# A nanobody against mycobacterial muconolactone delta-isomerase

An aspartate sat in the middle of this site on muconolactone delta-isomerase from Mycobacteriaceae, in a loop running from a charged helix into a stretch of leucines and prolines. The binder was a nanobody of 119 residues, numbered here sequentially along the chain, as is the target. All structures and binding outcomes below came from computational prediction, and none was measured.

Target sequence: MSSIGFVVPVPAGKEQADREWMSALDGEKRAEYLTEWKKAGFKHHTVWQQQTPNGTVDIVYLEADDIPTAMQAVTSSDSPFHQWFRERVRDVHDLDLTQQNPPTPTLLHDASF

Starting nanobody: QVQLQESGGGLVQAGGSLRLSCAASGSTFESLYMGWYRQAPGKLRELVAAIGRFGSTVYADSVKGRFTISRDNAKNTVYLQMNSLKAEDTAVYYCNAARRSFYDYDSYWGQGTQVTVSS

The two are predicted to dock like this:
């Protein structure tokens, strides 16, 4: 099991749109999301929106057995759900996931209790 | 580095129109999230409108239907067309450019241009 966490900017004025499309993953898109992300190998997906003095960000946490492989579905799959997901990222975050990958942060500490 | 130069501000009668321009230099313009903010005396700076690299736009509720943001990547310029101007639109208008990626959070501001709406 591998995990990553990273930060994604939320452009000014997109904060509400960001909350709405995240909400759609638990609503109208839930069935497709669970099917496609399970197929891609994801085990856990968490997103927090945080306001900071320098702007709003999303904090993203992902788990999968093979993160690079799972992410390849998000960036490259032709499924209608992954196409919709990339379009949401373009509209909300002003990012193109076919050309821009999340960072691979350095893990400093990991403990379970 | 990005340098921003606003123009097009001035004095205008209520109900009139102005078009603000912001020319960007020093970076690849088409990679920037562009916006207009305004600040009236004694108030906080507020977002007026913004436009993304892929054409997505946002507007403050107070200006929806009256203002239109657009960009011309060939001229490295963002525009704010302001129609049906009201006294409450009086403010200094600032151009903002943001490089938004997983690695960059940099933001750049112009010097501002005054818009004054008289009755």
């Amino acid at each position: 099991m591998s995990s990553i966490g990273f930060v994604v900017p939320v452009p000014a004025g997109k904060e509400q749109a960001d909350r709405e499309w995240m909400s759609a993953l638990d609503g109208e898109k839930r069935a497709e999301y669970l099917t496609e992300w399970k197929k891609a190998g994801f085990k856990h997906h968490t997103v927090w929106q945080q306001q900071t003095p320098n702007g709003t960000v999303d904090i993203v946490y992902l788990e999968a057995d093979d993160i690079p492989t799972a992410m390849q579905a998000v960036t490259s799959s032709d499924s209608p759900f992954h196409q919709w997901f990339r379009e949401r990222v373009r509209d909300v975050h002003d990012l193109d996931l076919t050309q821009q990958n999340p960072p691979t942060p350095t893990l400093l500490h990991d403990a379970s209790f | 580095q990005v340098q921003l130069q606003e123009s097009g501000g001035g004095l205008v009668q209520a109900g009139g129109s102005l078009r603000l321009s912001c020319a960007a230099s020093g970076s690849t313009f088409e990679s920037l999230y562009m916006g207009w903010y305004r600040q009236a005396p004694g108030k906080l700076r507020e977002l007026v409108a913004a436009i993304g690299r892929f054409g997505s736009t946002v507007y403050a509720d107070s200006v929806k239907g009256r203002f239109t943001i657009s960009r011309d990547n060939a001229k490295n310029t963002v525009y704010l067309q302001m129609n049906s101007l009201k006294a409450e639109d009086t403010a200094v208008y600032y151009c903002n450019a943001a490089r938004r990626s997983f690695y960059d959070y940099d933001s750049y501001w112009g010097q501002g241009t005054q818009v004054t709406v008289s009755s």

At the start, the binder's CDR1 lay against target Pro11, Ala12 and Asp94. CDR2 met Asp94 and nearby helical residues, while CDR3 covered the strand from Phe6 to Pro9 and the loop from Leu95 to Pro103. Every substitution below was made in the binder, on the best design so far.

## CDR3 and the target strand

The binder was altered by Tyr105Met, and its predicted grip tightened. The CDR3 tyrosine had rested on target Val7 and Pro9. Methionine kept Pro9, gave up Val7 and reached target Gly55 and Val57, perhaps because a flexible chain fitted this edge more easily than a rigid ring. Met105 was carried forward.

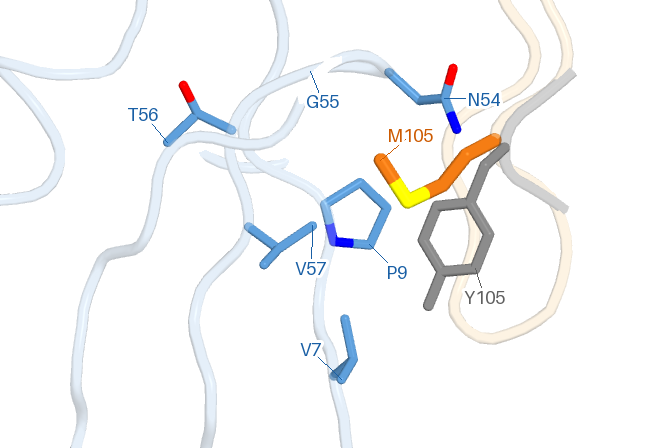
Tyr105Met beside target Val7, Pro9, Gly55 and Val57, with the old side chain gray, the new one orange and target residues blue. These views use one predicted model apiece and draw its polar contacts as dashes; the description keeps to bonds found in a majority of the models.

Against the target, the Phe102Leu form was predicted to perform far worse than the best design so far. The ring had spanned target Phe6, Val8, Leu95 and Gln100 through Pro103. Leucine lost Phe6, Gln100 and Asn101, suggesting that a smaller hydrophobic group could not fill this broad, largely nonpolar surface.

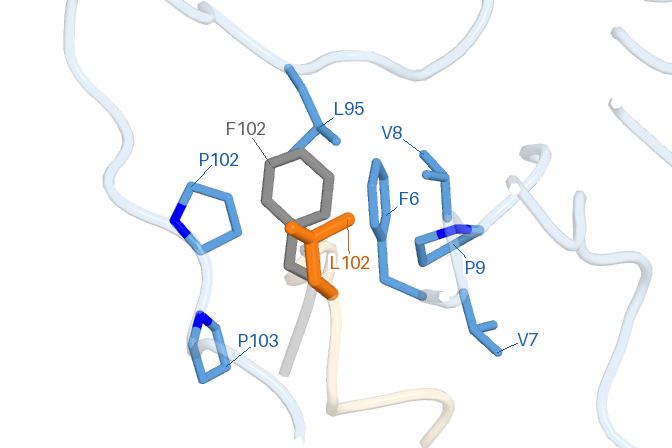
Phe102Leu among target Phe6, Val8, Leu95, Pro102 and Pro103.

## CDR2 and the helices

In silico, Ser56Gly lowered affinity. The CDR2 serine had hydrogen-bonded to target Lys14 and Asp91, whereas glycine made no lasting contact. These charged helical residues seemed to favor a polar partner.

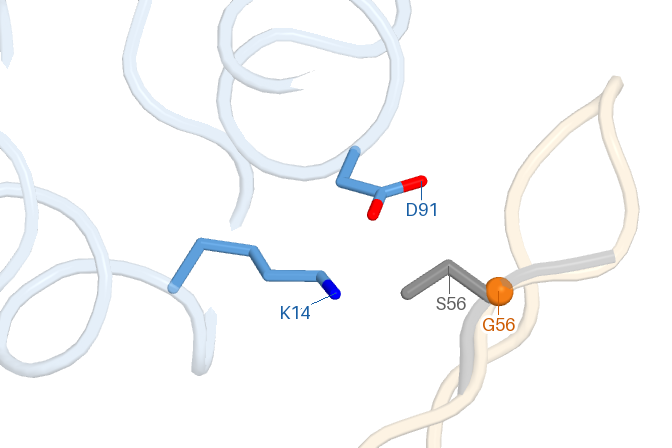
Ser56Gly near target Lys14 and Asp91.

The pair Leu32Ile/Phe54Leu greatly loosened the modelled grip, and the binder could not be placed reliably. Leu32 in CDR1 had made no persistent contact, but Phe54 had lain against target Arg90, Asp94 and Leu95. Losing that flat ring was the likelier cause, although neither substitution was tried alone.

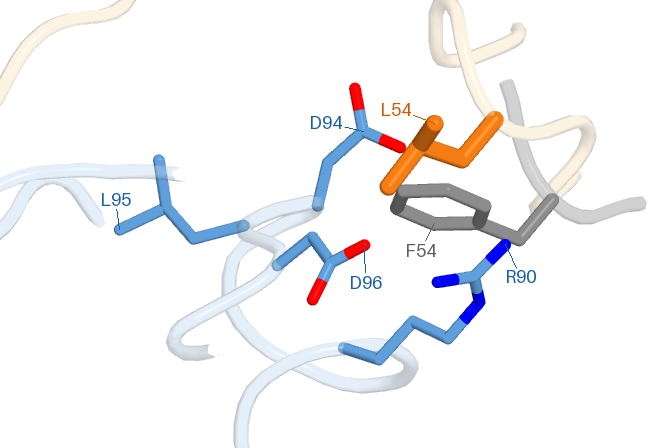
Phe54Leu beside target Arg90, Asp94, Leu95 and Asp96.

## The surface around target Pro11 and Asp94

The Tyr33Asn/Thr57Ile/Ser101Asp design fared far worse in prediction. Tyr33 had covered target Pro11 and Asp94 and hydrogen-bonded to the Ala12 backbone. The shorter asparagine engaged only Asp94, while binder positions 57 and 101 had little contact before or after. Binder Arg53 also lost its backbone bond to Asp94, and Ser56 its bond to Asp91, so the disturbance extended into CDR2.

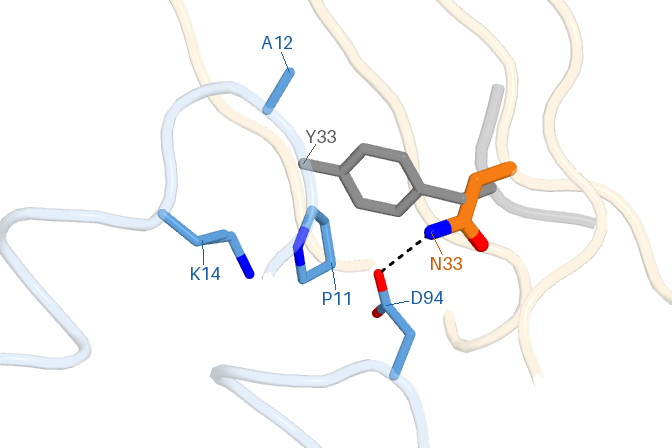
Tyr33Asn near target Pro11, Ala12 and Asp94.

Computed affinity fell with Tyr33Ile/Arg100Pro/Phe102Leu. Isoleucine kept target Pro11 and Asp94 but could not hydrogen-bond to Ala12. Proline traded the arginine's contact with target Pro9 for Leu95, and Leu102 held only target Val8 and Pro102. Binder Tyr103 shifted onto target Pro102 and Pro105 and bonded to the target's Pro103 backbone, which may explain why the loss was milder than with Phe102Leu alone.

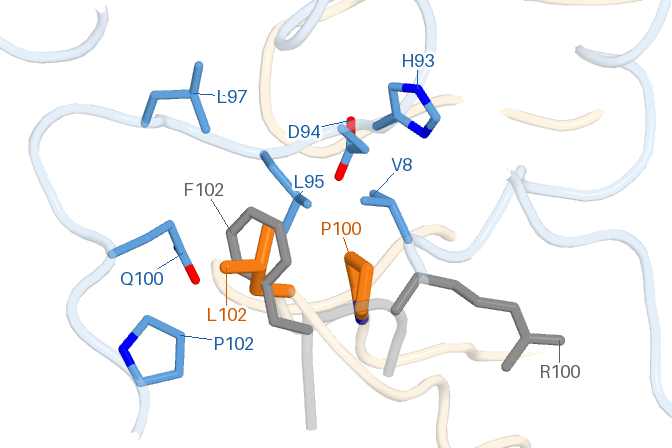
Phe102Leu and Arg100Pro with target Val8, Leu95, Leu97 and Pro102.

The binder next received Tyr33Arg/Arg100Ile/Met105Lys, which strengthened its predicted hold. Arg33 left target Asp94 but preserved the Pro11 contact and the Ala12 backbone bond. Ile100 added Leu95 to the Pro9 contact, plausibly a good match between a branched hydrocarbon and two nonpolar neighbors. Lys105 exchanged methionine's packing for a hydrogen bond to the backbone of target Asn54. Their separate contributions were unresolved, and all three were carried forward.

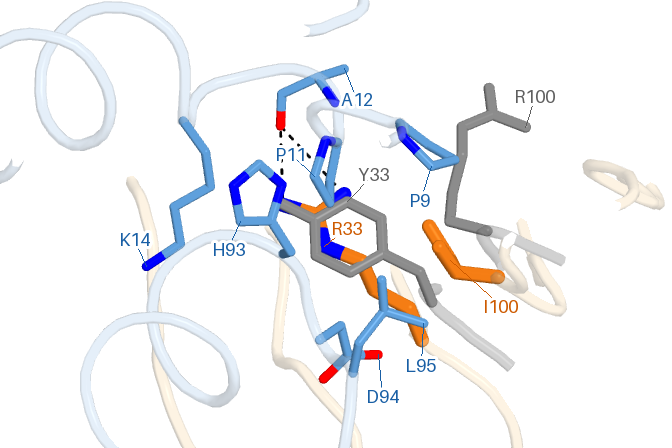
Arg100Ile and Tyr33Arg beside target Pro9, Pro11, Ala12 and Leu95.

The Arg53His/Ile100Trp form was modelled as far worse than the best design so far, with no dependable binding position. Arg53 in CDR2 had bonded to target Asp94 and Gln100, and Ile100 had sat against Pro9 and Leu95. Histidine may have been too short, tryptophan too bulky, or both.

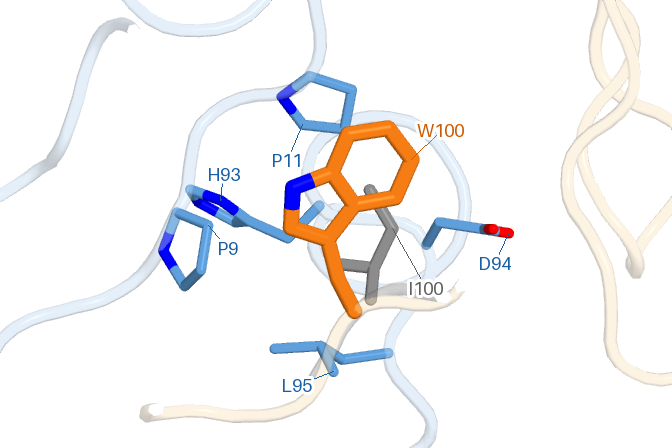
Ile100Trp near target Pro9, Pro11, Asp94 and Leu95.

In silico, Gly52Tyr/Ile100Gln/Phe102Leu sharply reduced affinity and left the placement uncertain. It put a large ring where a CDR2 glycine had just grazed target Asp94, set a polar amide at the Pro9 and Leu95 contact, and removed the aromatic ring at binder position 102. That last change had been costly even by itself.

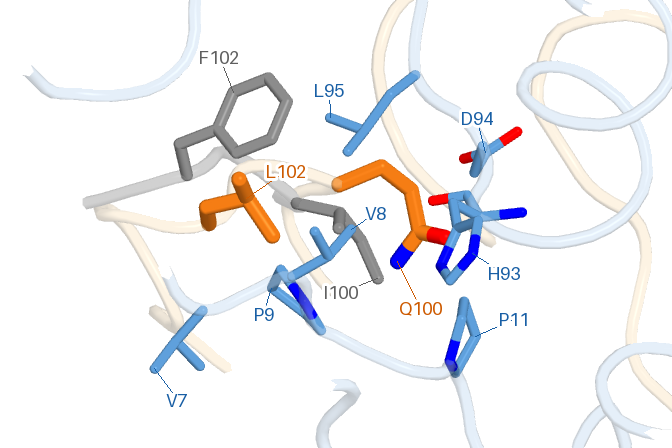
Phe102Leu and Ile100Gln, laid onto the earlier design's pose, near target Val8, Pro9 and Leu95.

With Arg33Lys/Ile100Val, the predicted grip became much weaker. Lysine stayed on target Pro11 but lost the Ala12 bond. Valine left Pro9 and sat against Asp94 and Leu95, its backbone bonding to target Gln100. Binder Arg53 gained a salt bridge to Asp94, which did not make up the loss. Both substitutions were conservative, so exact reach probably mattered here.

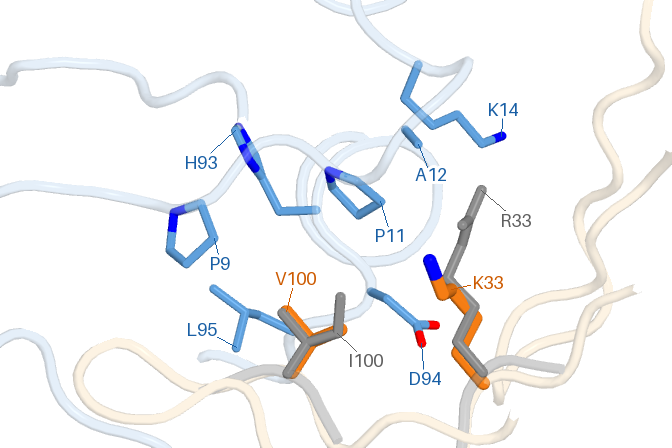
Ile100Val and Arg33Lys with target Pro9, Pro11, Ala12, Asp94 and Leu95.

The Arg33Ser/Gly52Ser/Phe54Ser design was predicted to perform far worse and yielded no trustworthy complex. Serine was presumably too small to replace either the arginine over target Pro11 and Ala12 or the ring against Arg90, Asp94 and Leu95. The effect of adding a side chain at position 52 could not be separated.

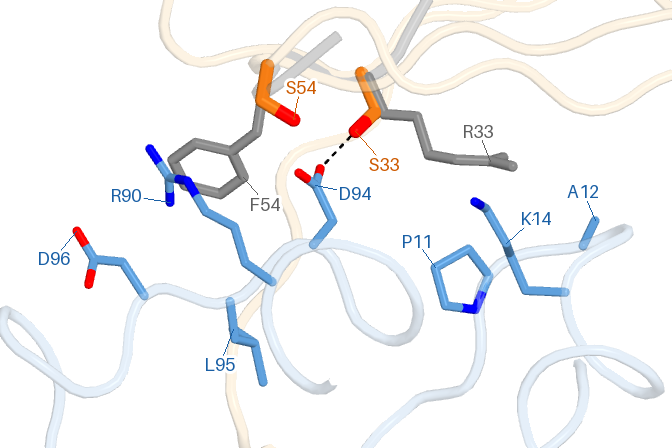
Phe54Ser and Arg33Ser near target Pro11, Ala12, Arg90 and Leu95.

Ile100Lys alone caused a large drop in computed affinity. Lysine abandoned target Pro9 and Leu95 for Pro11 and Asp94, and its backbone bonded to target Gln100. The lost nonpolar packing seemed the best explanation, since arginine had also been charged but had at least reached Pro9.

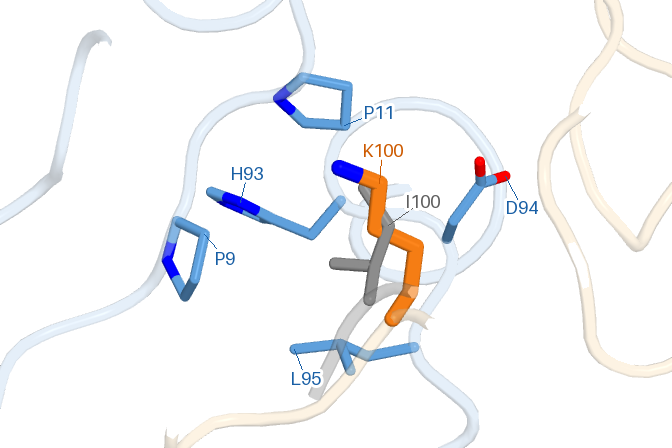
Ile100Lys among target Pro9, Pro11, Asp94 and Leu95.

## CDR2 along target Asp91 and Asp94

The binder was altered by Gly52His/Arg53Lys, and its modelled grip loosened. His52 added contacts with target Pro11, Lys14 and Asp94 and a bond to the Asp91 backbone, while the backbone of binder Phe54 gained a bond to Asp94. Lys53 kept its own backbone bond and packing with Asp94, but lost arginine's bonds to the Asp94 backbone and target Gln100. The new contacts apparently did not compensate.

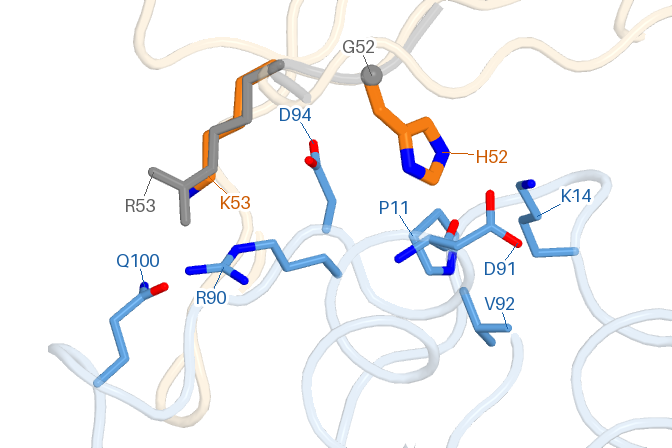
Arg53Lys and Gly52His beside target Lys14, Asp91, Asp94 and Gln100.

On its own, Arg53His was predicted to perform far worse than the best design so far. Only the bond from the binder's backbone to target Asp94 survived. Together with the lysine result, this suggested that arginine's length and multiple hydrogen-bond donors were needed to link the Asp94 backbone with target Gln100.

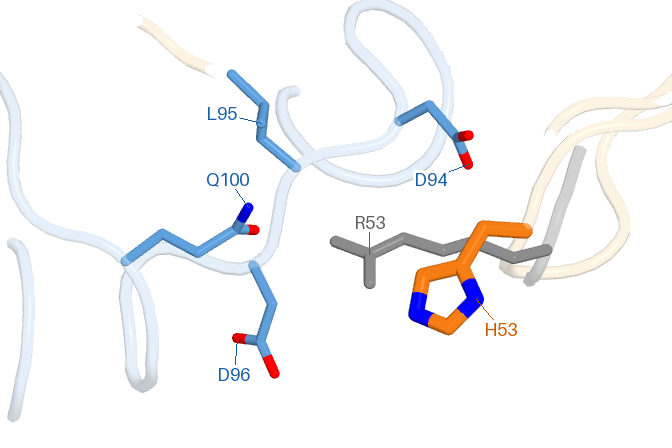
Arg53His near target Asp94, Asp96 and Gln100.

In silico, Ser56Asn/Ser101Thr left affinity about the same. Asparagine gave up serine's bonding to target Lys14 and Asp91 in favor of the Arg90 and Asp91 backbone and Asp94, while still resting on Asp91. Position 101 in CDR3 remained marginal. One polar network seemed to have replaced another, and neither substitution was kept.

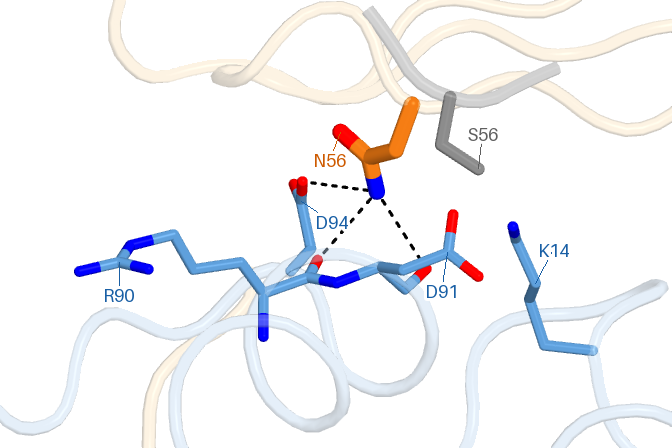
Ser56Asn among target Lys14, Arg90, Asp91 and Asp94.

Introducing Gly52Ile/Phe54Leu/Lys105Asn greatly weakened the predicted hold, and no convincing arrangement emerged. Isoleucine may have crowded target Asp94, leucine removed the ring beside Arg90 and Leu95, and asparagine shortened the side chain that had reached target Asn54. No single cause could be assigned.

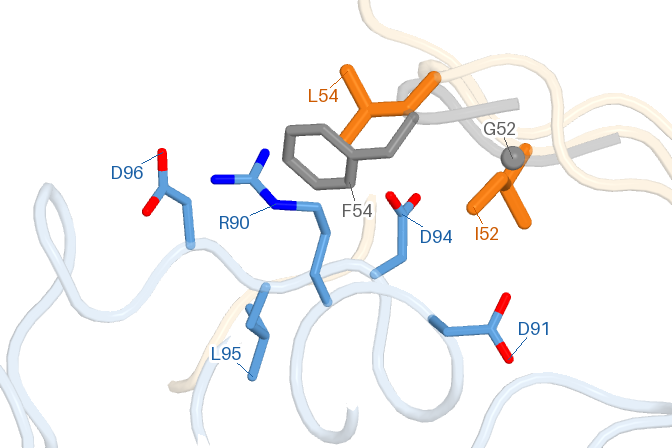
Phe54Leu and Gly52Ile near target Arg90, Asp91, Asp94 and Leu95.

The Ser56His/Lys105Met form was predicted to outperform the best design so far. Histidine lost serine's bonds to target Lys14 and Asp91, but stayed against Asp91 and reached further along the helix to hydrogen-bond with Glu87. Met105 lost the Asn54 bond and only brushed target Pro11. The Glu87 bond offered a plausible explanation, though it was not isolated, and both substitutions were kept.

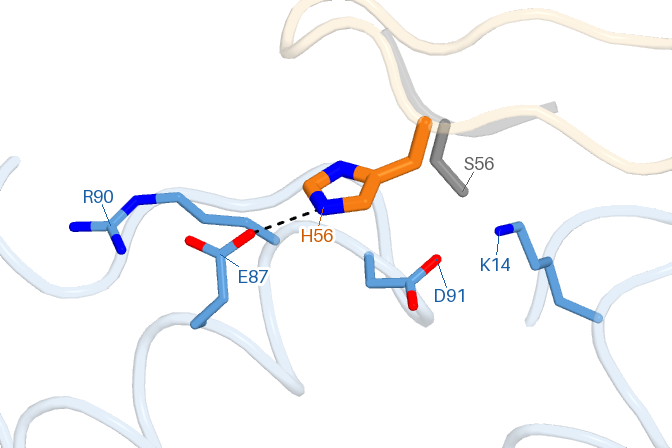
Ser56His beside target Lys14, Glu87, Arg90 and Asp91.

## The interface as a whole

That design was the best overall. It differed from the start by Tyr33Arg/Ser56His/Arg100Ile/Tyr105Met, was predicted to bind far better, and had a confidently modelled interface.

Final nanobody: QVQLQESGGGLVQAGGSLRLSCAASGSTFESLRMGWYRQAPGKLRELVAAIGRFGHTVYADSVKGRFTISRDNAKNTVYLQMNSLKAEDTAVYYCNAARISFYDMDSYWGQGTQVTVSS

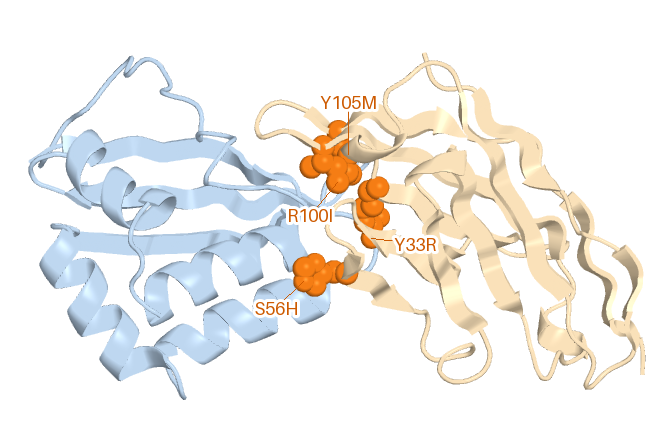
The final complex, with the target pale blue, the binder pale orange and side chains that differ from the start as orange spheres.

The predictions favored a nonpolar CDR3 core, with aromatic Phe102 spread across target Phe6, Val8, Leu95 and the proline-rich loop, and Ile100 joining Pro9 to Leu95. In CDR2 they favored Arg53 bonded to target Asp94 and Gln100, flanked by a glycine at 52 and the Phe54 ring against Arg90 and Leu95. Support for those two neighbors came only from combined substitutions.

Binder position 33 did best with a long side chain, tyrosine or arginine, that covered target Pro11 and bonded to the Ala12 backbone. Position 56 called for a polar group facing the helix around Asp91, while position 105 accepted either methionine or lysine. The changes to avoid, by these predictions, were shrinking either phenylalanine, replacing Arg53, stripping the side chain from position 56, and giving position 100 a residue that lost touch with target Pro9.